# Reshaping a minibinder against a SnoaL-like protein

The target, a SnoaL-like domain-containing protein from the Asgard group, offers its binder a patch of hydrophobic side chains on its strands, bordered by charged residues, polar loops and a helix. A 69-residue minibinder covers this surface with its first two helices and the loop between them.

Target sequence: MLTTNPKLIAEVKSFFEEFVAAYPKDDLDRYLNLFSQDENLVMFGTSHKWLGWEEYKTAPAEEKERLGEITLTYDWLKINTHESVAWIASEVKVQFKVGEEWRIIPARLTGVVKKFQDKWKIVQGHISVSG

Starting binder: SFLNDDEKESVKDFLFRQAFLVASDSEESEKIVRILELVDKNDDASREEIIKILKSMPGIYSKLLHIIQ

Structure prediction before any mutation:
């Protein structure tokens, strides 16, 4: 049975808001610090996978270099919690600009976050684009 | 011009999606950005350059090459 712990849900929602706000900007460390930096991290991008922190740690900087600053927003967010673990699902909008023109790309996001001591960290993530 | 407004928007939508999809591949990403610039110019010289670039790209771009030709 899934638990409905309002305190944990609020904590994970705040964590997700920070993830969205920190999504690769000039302060890359703000974003990178949201991840569990160990060998058990699993990240699936739209066409790539990274197994462990050593593979993933350079990916956000590489994305920012190629696409510039990306604005991430979300349409809805579902959070489920159990003890020190939460799993989330969201439909997000990825917005970036080439020249003077904007595009919004809808994407689906799922992830697992775990609380280590008193801090939430991403331990698994998956983003996909329909199409 | 070689694209009408609807075709131009459709081509751009595809390329923006591809730019996001392949962000980890520097060579492919750079080619996509260059093609986007050329589509905005929408002239005969730009069309010829786009065709050259697309011929150097993976087969997923063949549909776009067909539209541009």
């Amino acid at each position: 049975m899934l638990t409905t712990n309002p305190k944990l849900i609020a904590e994970v929602k705040s964590f997700f808001e920070e993830f969205v706000a920190a999504y690769p900007k000039d302060d890359l460390d703000r974003y990178l610090n949201l991840f569990s930096q160990d060998e058990n991290l699993v990240m699936f991008g739209t066409s790539h996978k990274w197994l462990g922190w050593e593979e993933y740690k350079t990916a956000p900087a590489e994305e920012k270099e190629r696409l510039g600053e990306i604005t991430l927003t979300y349409d809805w967010l579902k959070i489920n919690t159990h003890e020190s673990v939460a799993w989330i699902a969201s439909e997000v909008k990825v917005q970036f600009k080439v020249g003077e023109e904007w595009r919004i790309i809808p994407a689906r996001l799922t992830g697992v976050v775990k609380k280590f001591q008193d801090k939430w960290k991403i331990v698994q993530g998956h983003i996909s684009v329909s199409g | 011009s070689f694209l009408n407004d609807d075709e131009k928007e459709s081509v751009k939508d595809f390329l923006f999606r591809q730019a996001f999809l392949v962000a980890s591949d520097s060579e492919e990403s750079e080619k996509i950005v260059r093609i986007l610039e050329l589509v905005d110019k929408n002239d005969d010289a730009s069309r010829e350059e786009i065709i050259k670039i697309l011929k150097s790209m993976p087969g997923i771009y063949s549909k776009l090459l067909h539209i541009i030709q």

All structures here are predicted, and every binding outcome is computed from them rather than measured. Each trial changes the working design, meaning the best binder so far.

## 1. Position 9

Changing E to D at position 9 gives a binder that roughly matches the working design in predicted binding. The shorter acid, in the first helix, keeps the salt bridge to target R103 and no longer sits near the like charge of target E101. That relief brings no clear benefit, so E9 stays.

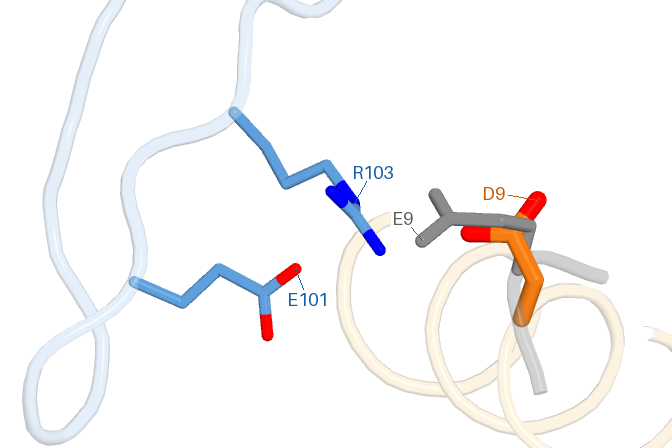
E to D at position 9, with the old side chain gray, the new one orange, and target E101 and R103 blue. Throughout, dashed lines are the polar contacts of just the one model drawn; only those that persist from model to model count as bonds in the text.

## 2. Position 12

Following the change of K to W at position 12, the complex shows impaired predicted binding. The first-helix lysine lies against target E101 and R103, forming a salt bridge with E101, while the tryptophan cannot be placed reliably. Lost charge and added bulk may both contribute. K12 stays.

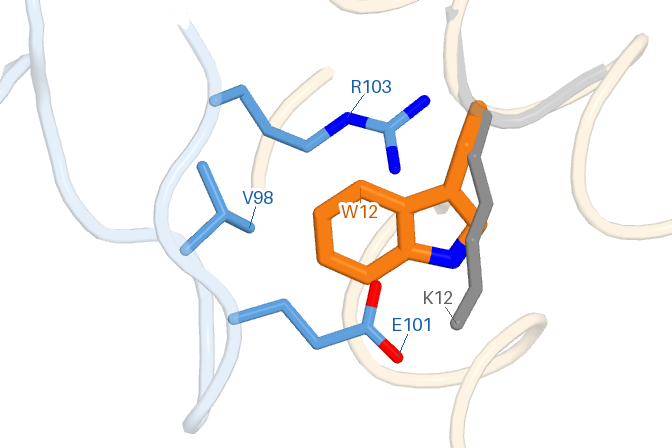
K to W at position 12, with target V98, E101 and R103.

## 3. Position 21

One would expect the variant with L to F at position 21 to bind about as tightly as the working design. Both first-helix side chains rest on target T46 and V129, while backbone hydrogen bonding shifts from target T46 and S47 to H48. Nearby, binder R17 gains contact with target I105 as binder F20 loses it, suggesting an even trade. The change is dropped.

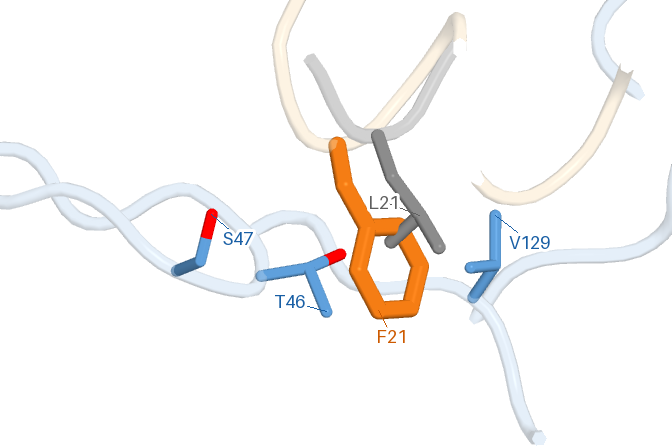
L to F at position 21, with target T46, S47 and V129.

## 4. Positions 24 and 36

With S to G at position 24 and L to F at position 36, the binder likely ranks alongside the working design in predicted binding. In the loop, serine's packing against target H48 fades to a glancing contact. In the second helix, phenylalanine keeps target V98 and also reaches E101. These effects may cancel or may both be small, and neither change is kept.

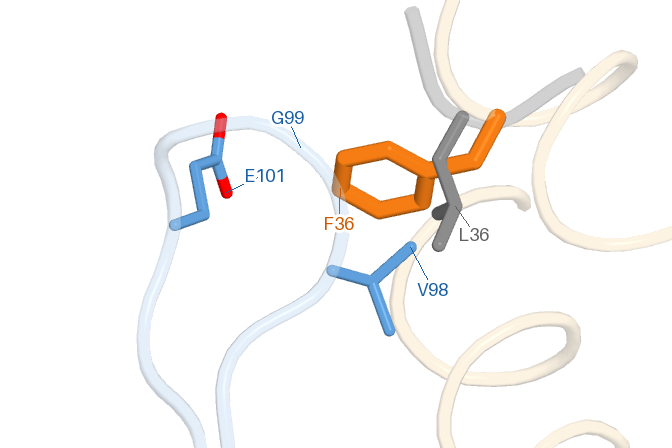
L to F at position 36, with target V98, G99 and E101.

## 5. Position 36

The variant with L to Q at position 36 is predicted to underperform the working design. Leucine makes a hydrophobic contact with target V98, whereas glutamine's placement is uncertain. Since phenylalanine is tolerated in trial 4, the trouble probably lies in offering a polar amide to a nonpolar partner. L36 stays.

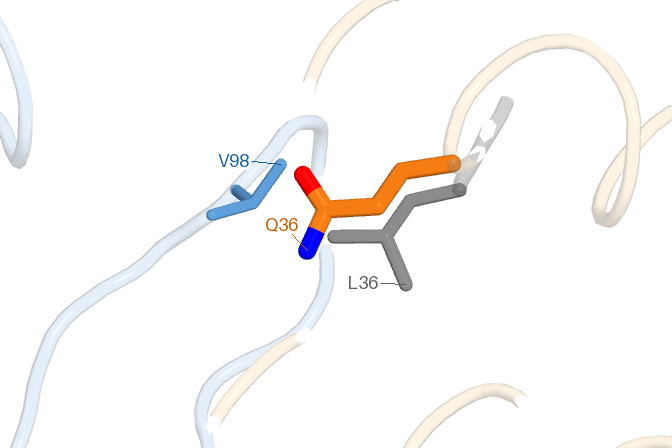
L to Q at position 36, with target V98.

## 6. Position 40

Following the change of D to N at position 40, the complex shows improved predicted binding. The second-helix aspartate holds a negative charge close to target E101. Asparagine, similar in size but neutral, forms a hydrogen bond with that glutamate, plausibly turning repulsion into attraction. N40 joins the working design.

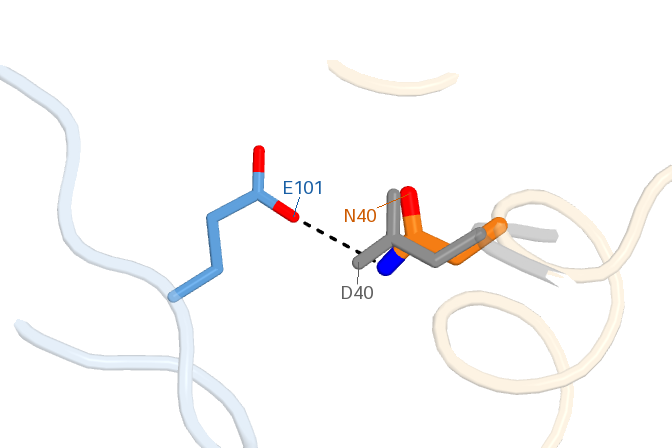
D to N at position 40, with target E101.

## 7. Positions 12, 19, 23 and 26

This trial combines K to R at position 12, A to S at position 19, A to L at position 23 and S to G at position 26. One would expect it to bind far more weakly than the working design. Beforehand, binder K12 pairs with target E101, binder A19 and A23 meet target V98 and L67 respectively, and binder S26 grazes target R66. None of the replacements is modelled with confidence, so the cause remains open. All are discarded.

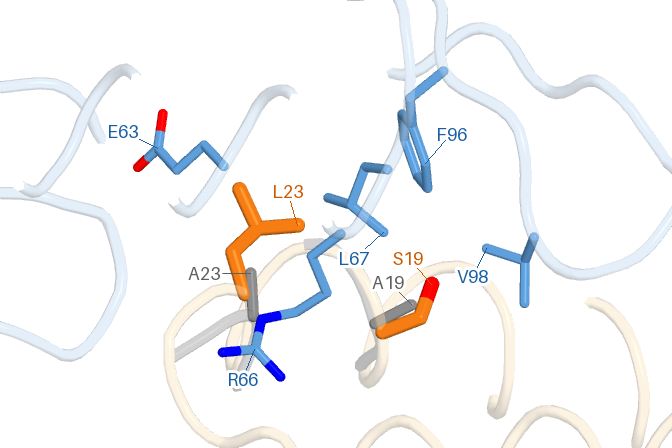
A to L at position 23 and A to S at position 19, with target E63, R66, L67, F96 and V98.

## 8. Position 16

With F to W at position 16, the binder is predicted to rank far below the working design. The first-helix phenylalanine nestles among target F96, V98, E101, W102 and R103. Tryptophan finds no dependable placement, which suggests that its larger ring fits this site poorly. F16 stays.

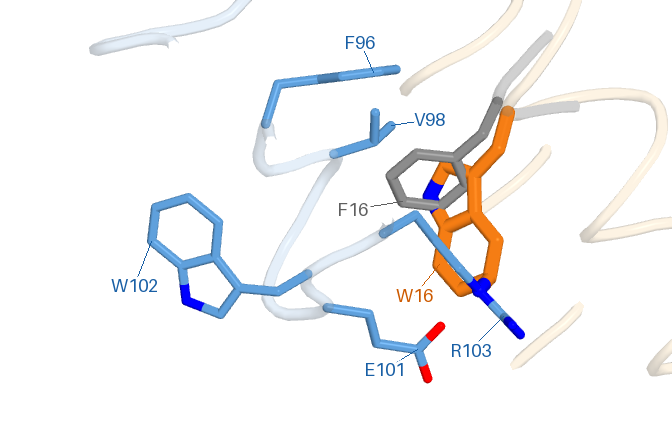
F to W at position 16, with target F96, V98, E101, W102 and R103.

## 9. Positions 16 and 23

Together, F to Y at position 16 and A to K at position 23 underperform the working design by a wide computed margin. The original side chains are nonpolar and touch target F96 and L67 respectively. Added polarity may suit neither site, but the new contacts are unresolved and the effects cannot be separated here. Neither change is kept.

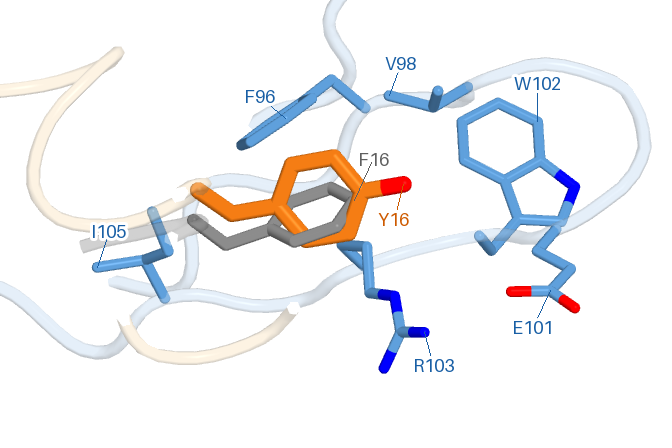
F to Y at position 16, with target F96, V98, E101, W102, R103 and I105.

## 10. Position 24

Following the change of S to A at position 24, the complex shows essentially unchanged predicted binding. In the working design, this loop serine only skims target H48 and R66. Alanine does likewise and brushes target E62, so the hydroxyl appears to contribute little. S24 stays.

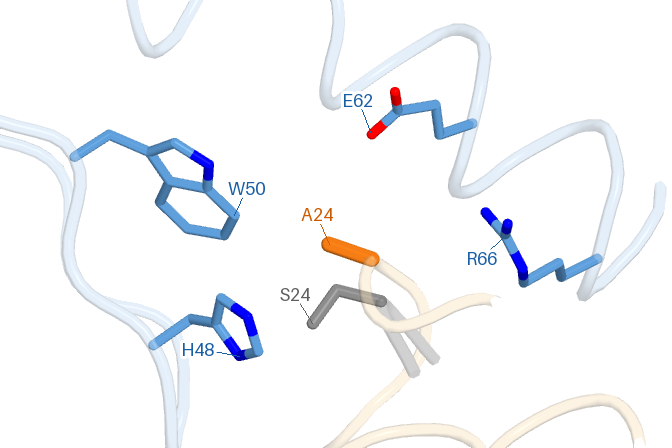
S to A at position 24, with target H48, W50, E62 and R66.

## 11. Positions 23 and 24

One would expect the variant with A to V at position 23 and S to H at position 24 to bind more tightly than the working design. Valine retains alanine's backbone hydrogen bond to target R66 and contact with L67, and adds packing against target E63 and R66. Histidine reaches much farther than serine, lying against target W50 and A59 and hydrogen bonding to target E62 and E63.

The loop seems to fill space it previously left empty, though neither change can claim the gain alone. Both are carried forward.

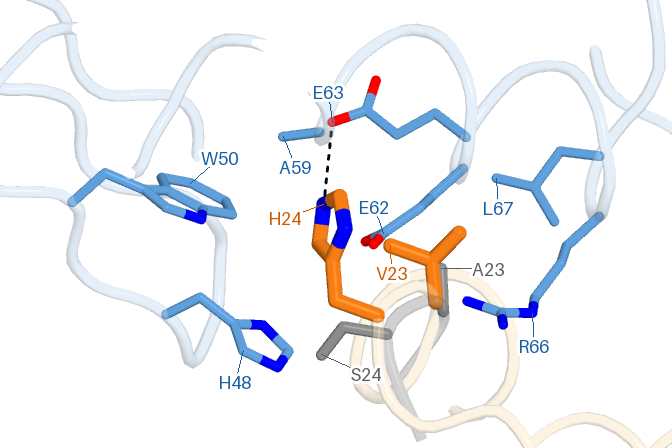
S to H at position 24 and A to V at position 23, with target H48, W50, A59, E62, E63, R66 and L67.

## 12. Position 12

With K to R at position 12, the binder is predicted to rank below the working design. Arginine preserves the salt bridge to target E101, but packing against target R103 gives way to a close approach of positive charges. Binder F16 also loses contact with target F96 and W102. As with tryptophan, a bulkier group may fit poorly here, even with the charge conserved. K12 stays.

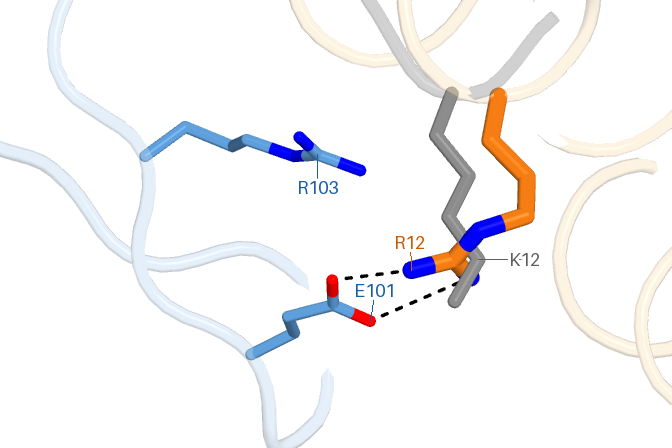
K to R at position 12, with target E101 and R103.

## 13. Positions 16 and 24

The pairing of F to Y at position 16 with H to E at position 24 greatly underperforms the working design in the predictions. Neither new residue can be located with confidence. Glutamate would put a negative charge where histidine bonds to the acidic target E62 and E63, but the tyrosine could also account for the loss. Both are dropped.

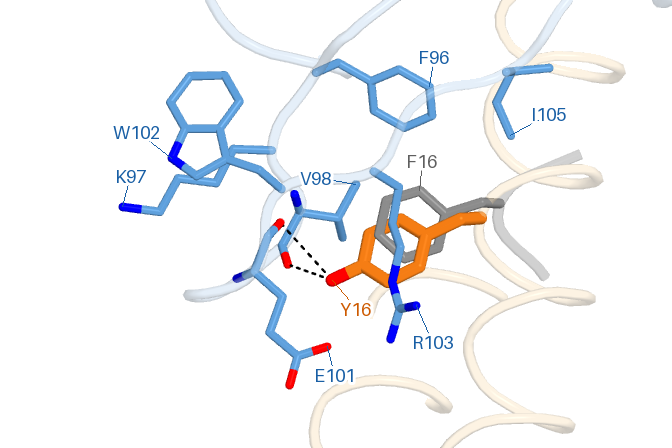
F to Y at position 16, with target residues including F96, V98, E101 and R103.

## 14. Position 21

Following the change of L to I at position 21, the complex shows improved predicted binding. Isoleucine keeps the contact with target T46 and the backbone hydrogen bond to S47, while trading packing against target S47 for V129. Branching nearer the backbone may suit this surface. Reaching V129 is probably not the whole explanation, since phenylalanine does so in trial 3 without benefit. I21 enters the working design.

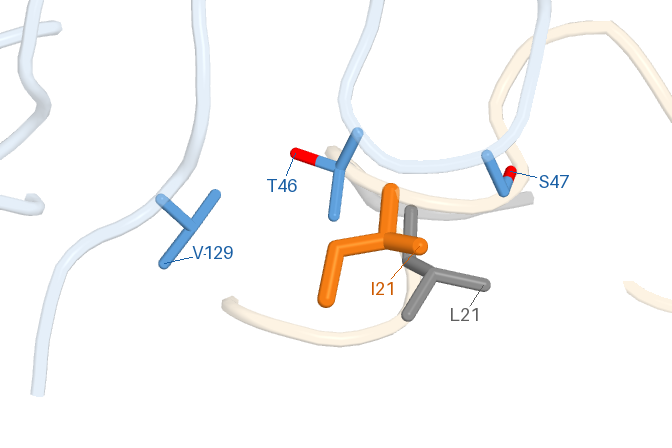
L to I at position 21, with target T46, S47 and V129.

## 15. Position 16

One would expect the variant with only F to Y at position 16 to bind far more weakly than the working design. Tyrosine keeps most of the ring's packing and adds hydrogen bonds to the target backbone at V98 and E101. However, it loses target W102, binder K12 stops packing against target R103, and binder N40 loses its bond to target E101.

The hydroxyl may cost more in shed water and disturbed neighbours than its new bonds repay. This change alone could explain the losses in trials 9 and 13. F16 stays.

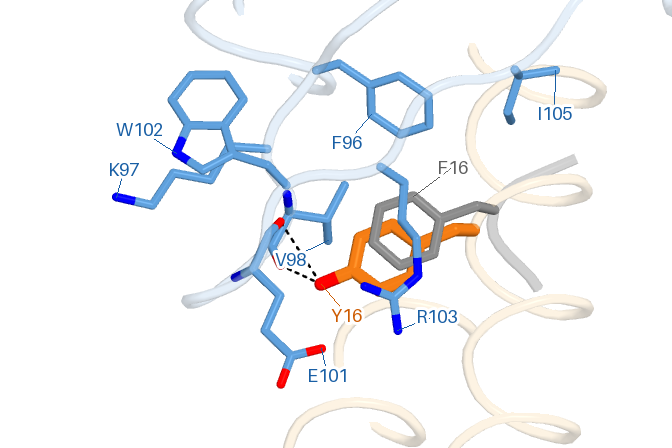
F to Y at position 16, with target residues including V98, E101, W102 and R103.

## 16. Position 20

With F to L at position 20, the binder is expected to rank alongside the working design. The first-helix phenylalanine covers target V94, F96 and V129. Leucine touches target F96 and I105 and makes a backbone hydrogen bond to T46. An aromatic ring seems dispensable here, but without a gain the change is not kept.

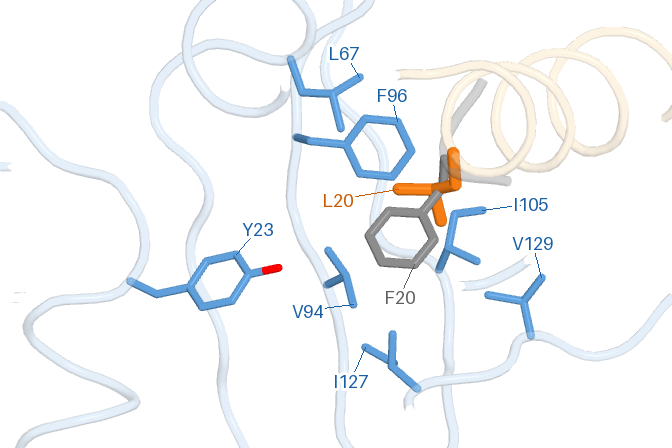
F to L at position 20, with target residues including V94, F96, I105 and V129.

## 17. Position 22

The variant with V to A at position 22 about matches the working design in computed binding. Valine, at the end of the first helix, only grazes target H48, and alanine has no consistent partner. Binder H24 loses its hydrogen bond to target E63 at no evident cost. Position 22 looks peripheral, and V22 stays.

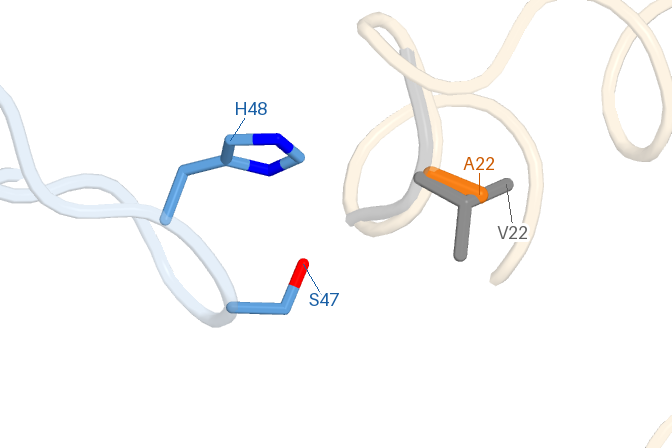
V to A at position 22, with target S47 and H48.

## 18. Positions 20, 26, 33 and 36

Following the changes of F to L at position 20, S to K at position 26, V to H at position 33 and L to I at position 36, the complex shows improved predicted binding. Binder L20 keeps target V94, F96 and V129, adding I105 and a backbone hydrogen bond to T46. In the second helix, K26 leans on target R66, which serine scarcely reaches, and binder I36 preserves the contact with target V98.

Where valine makes only faint contact, binder H33 lies against target R66 and V98 and hydrogen bonds to the R66 backbone. Binder D13 also gains a salt bridge to target R103. Because L20 alone is neutral, the gain probably needs at least one second-helix change. All four are kept.

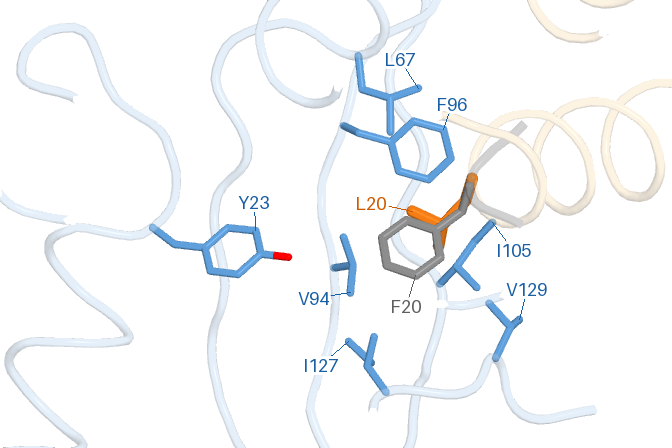
F to L at position 20, with target Y23, L67, V94, F96, I105, I127 and V129.

## What this target wants from a binder

The design from trial 18, which also carries the changes from trials 6, 11 and 14, is the best overall. It is predicted to bind far better than the starting binder, and its interface is modelled with confidence.

Final binder: SFLNDDEKESVKDFLFRQALIVVHDKEESEKIHRIIELVNKNDDASREEIIKILKSMPGIYSKLLHIIQ

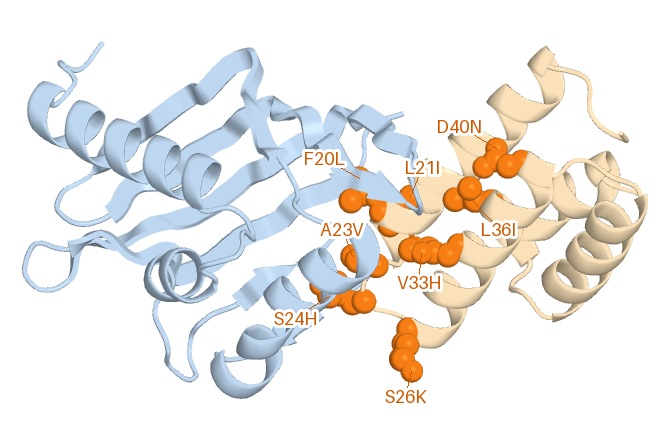
The final complex, with the target pale blue, the binder pale orange and side chains that differ from the start as orange spheres.

The predictions favor a hydrophobic centre. Binder F16, against target F96 and V98, appears the most demanding position. Position 20 accepts phenylalanine or leucine, position 21 does best with isoleucine, and position 36 suits a nonpolar side chain facing target V98.

Against the target's helix, they favor binder V23 and H24 together, combining compact packing with a ring that can hydrogen bond to target E63. Binder K26 and H33 extend the coverage around target R66, though they are supported only as part of a group. At the charged edge, target E101 is best met by lysine at position 12 and neutral asparagine at position 40, while the binder's acids at positions 9 and 13 pair with target R103.

The predictions argue against tyrosine or tryptophan at position 16, arginine or tryptophan at position 12, glutamine at position 36, and a negative charge at position 40.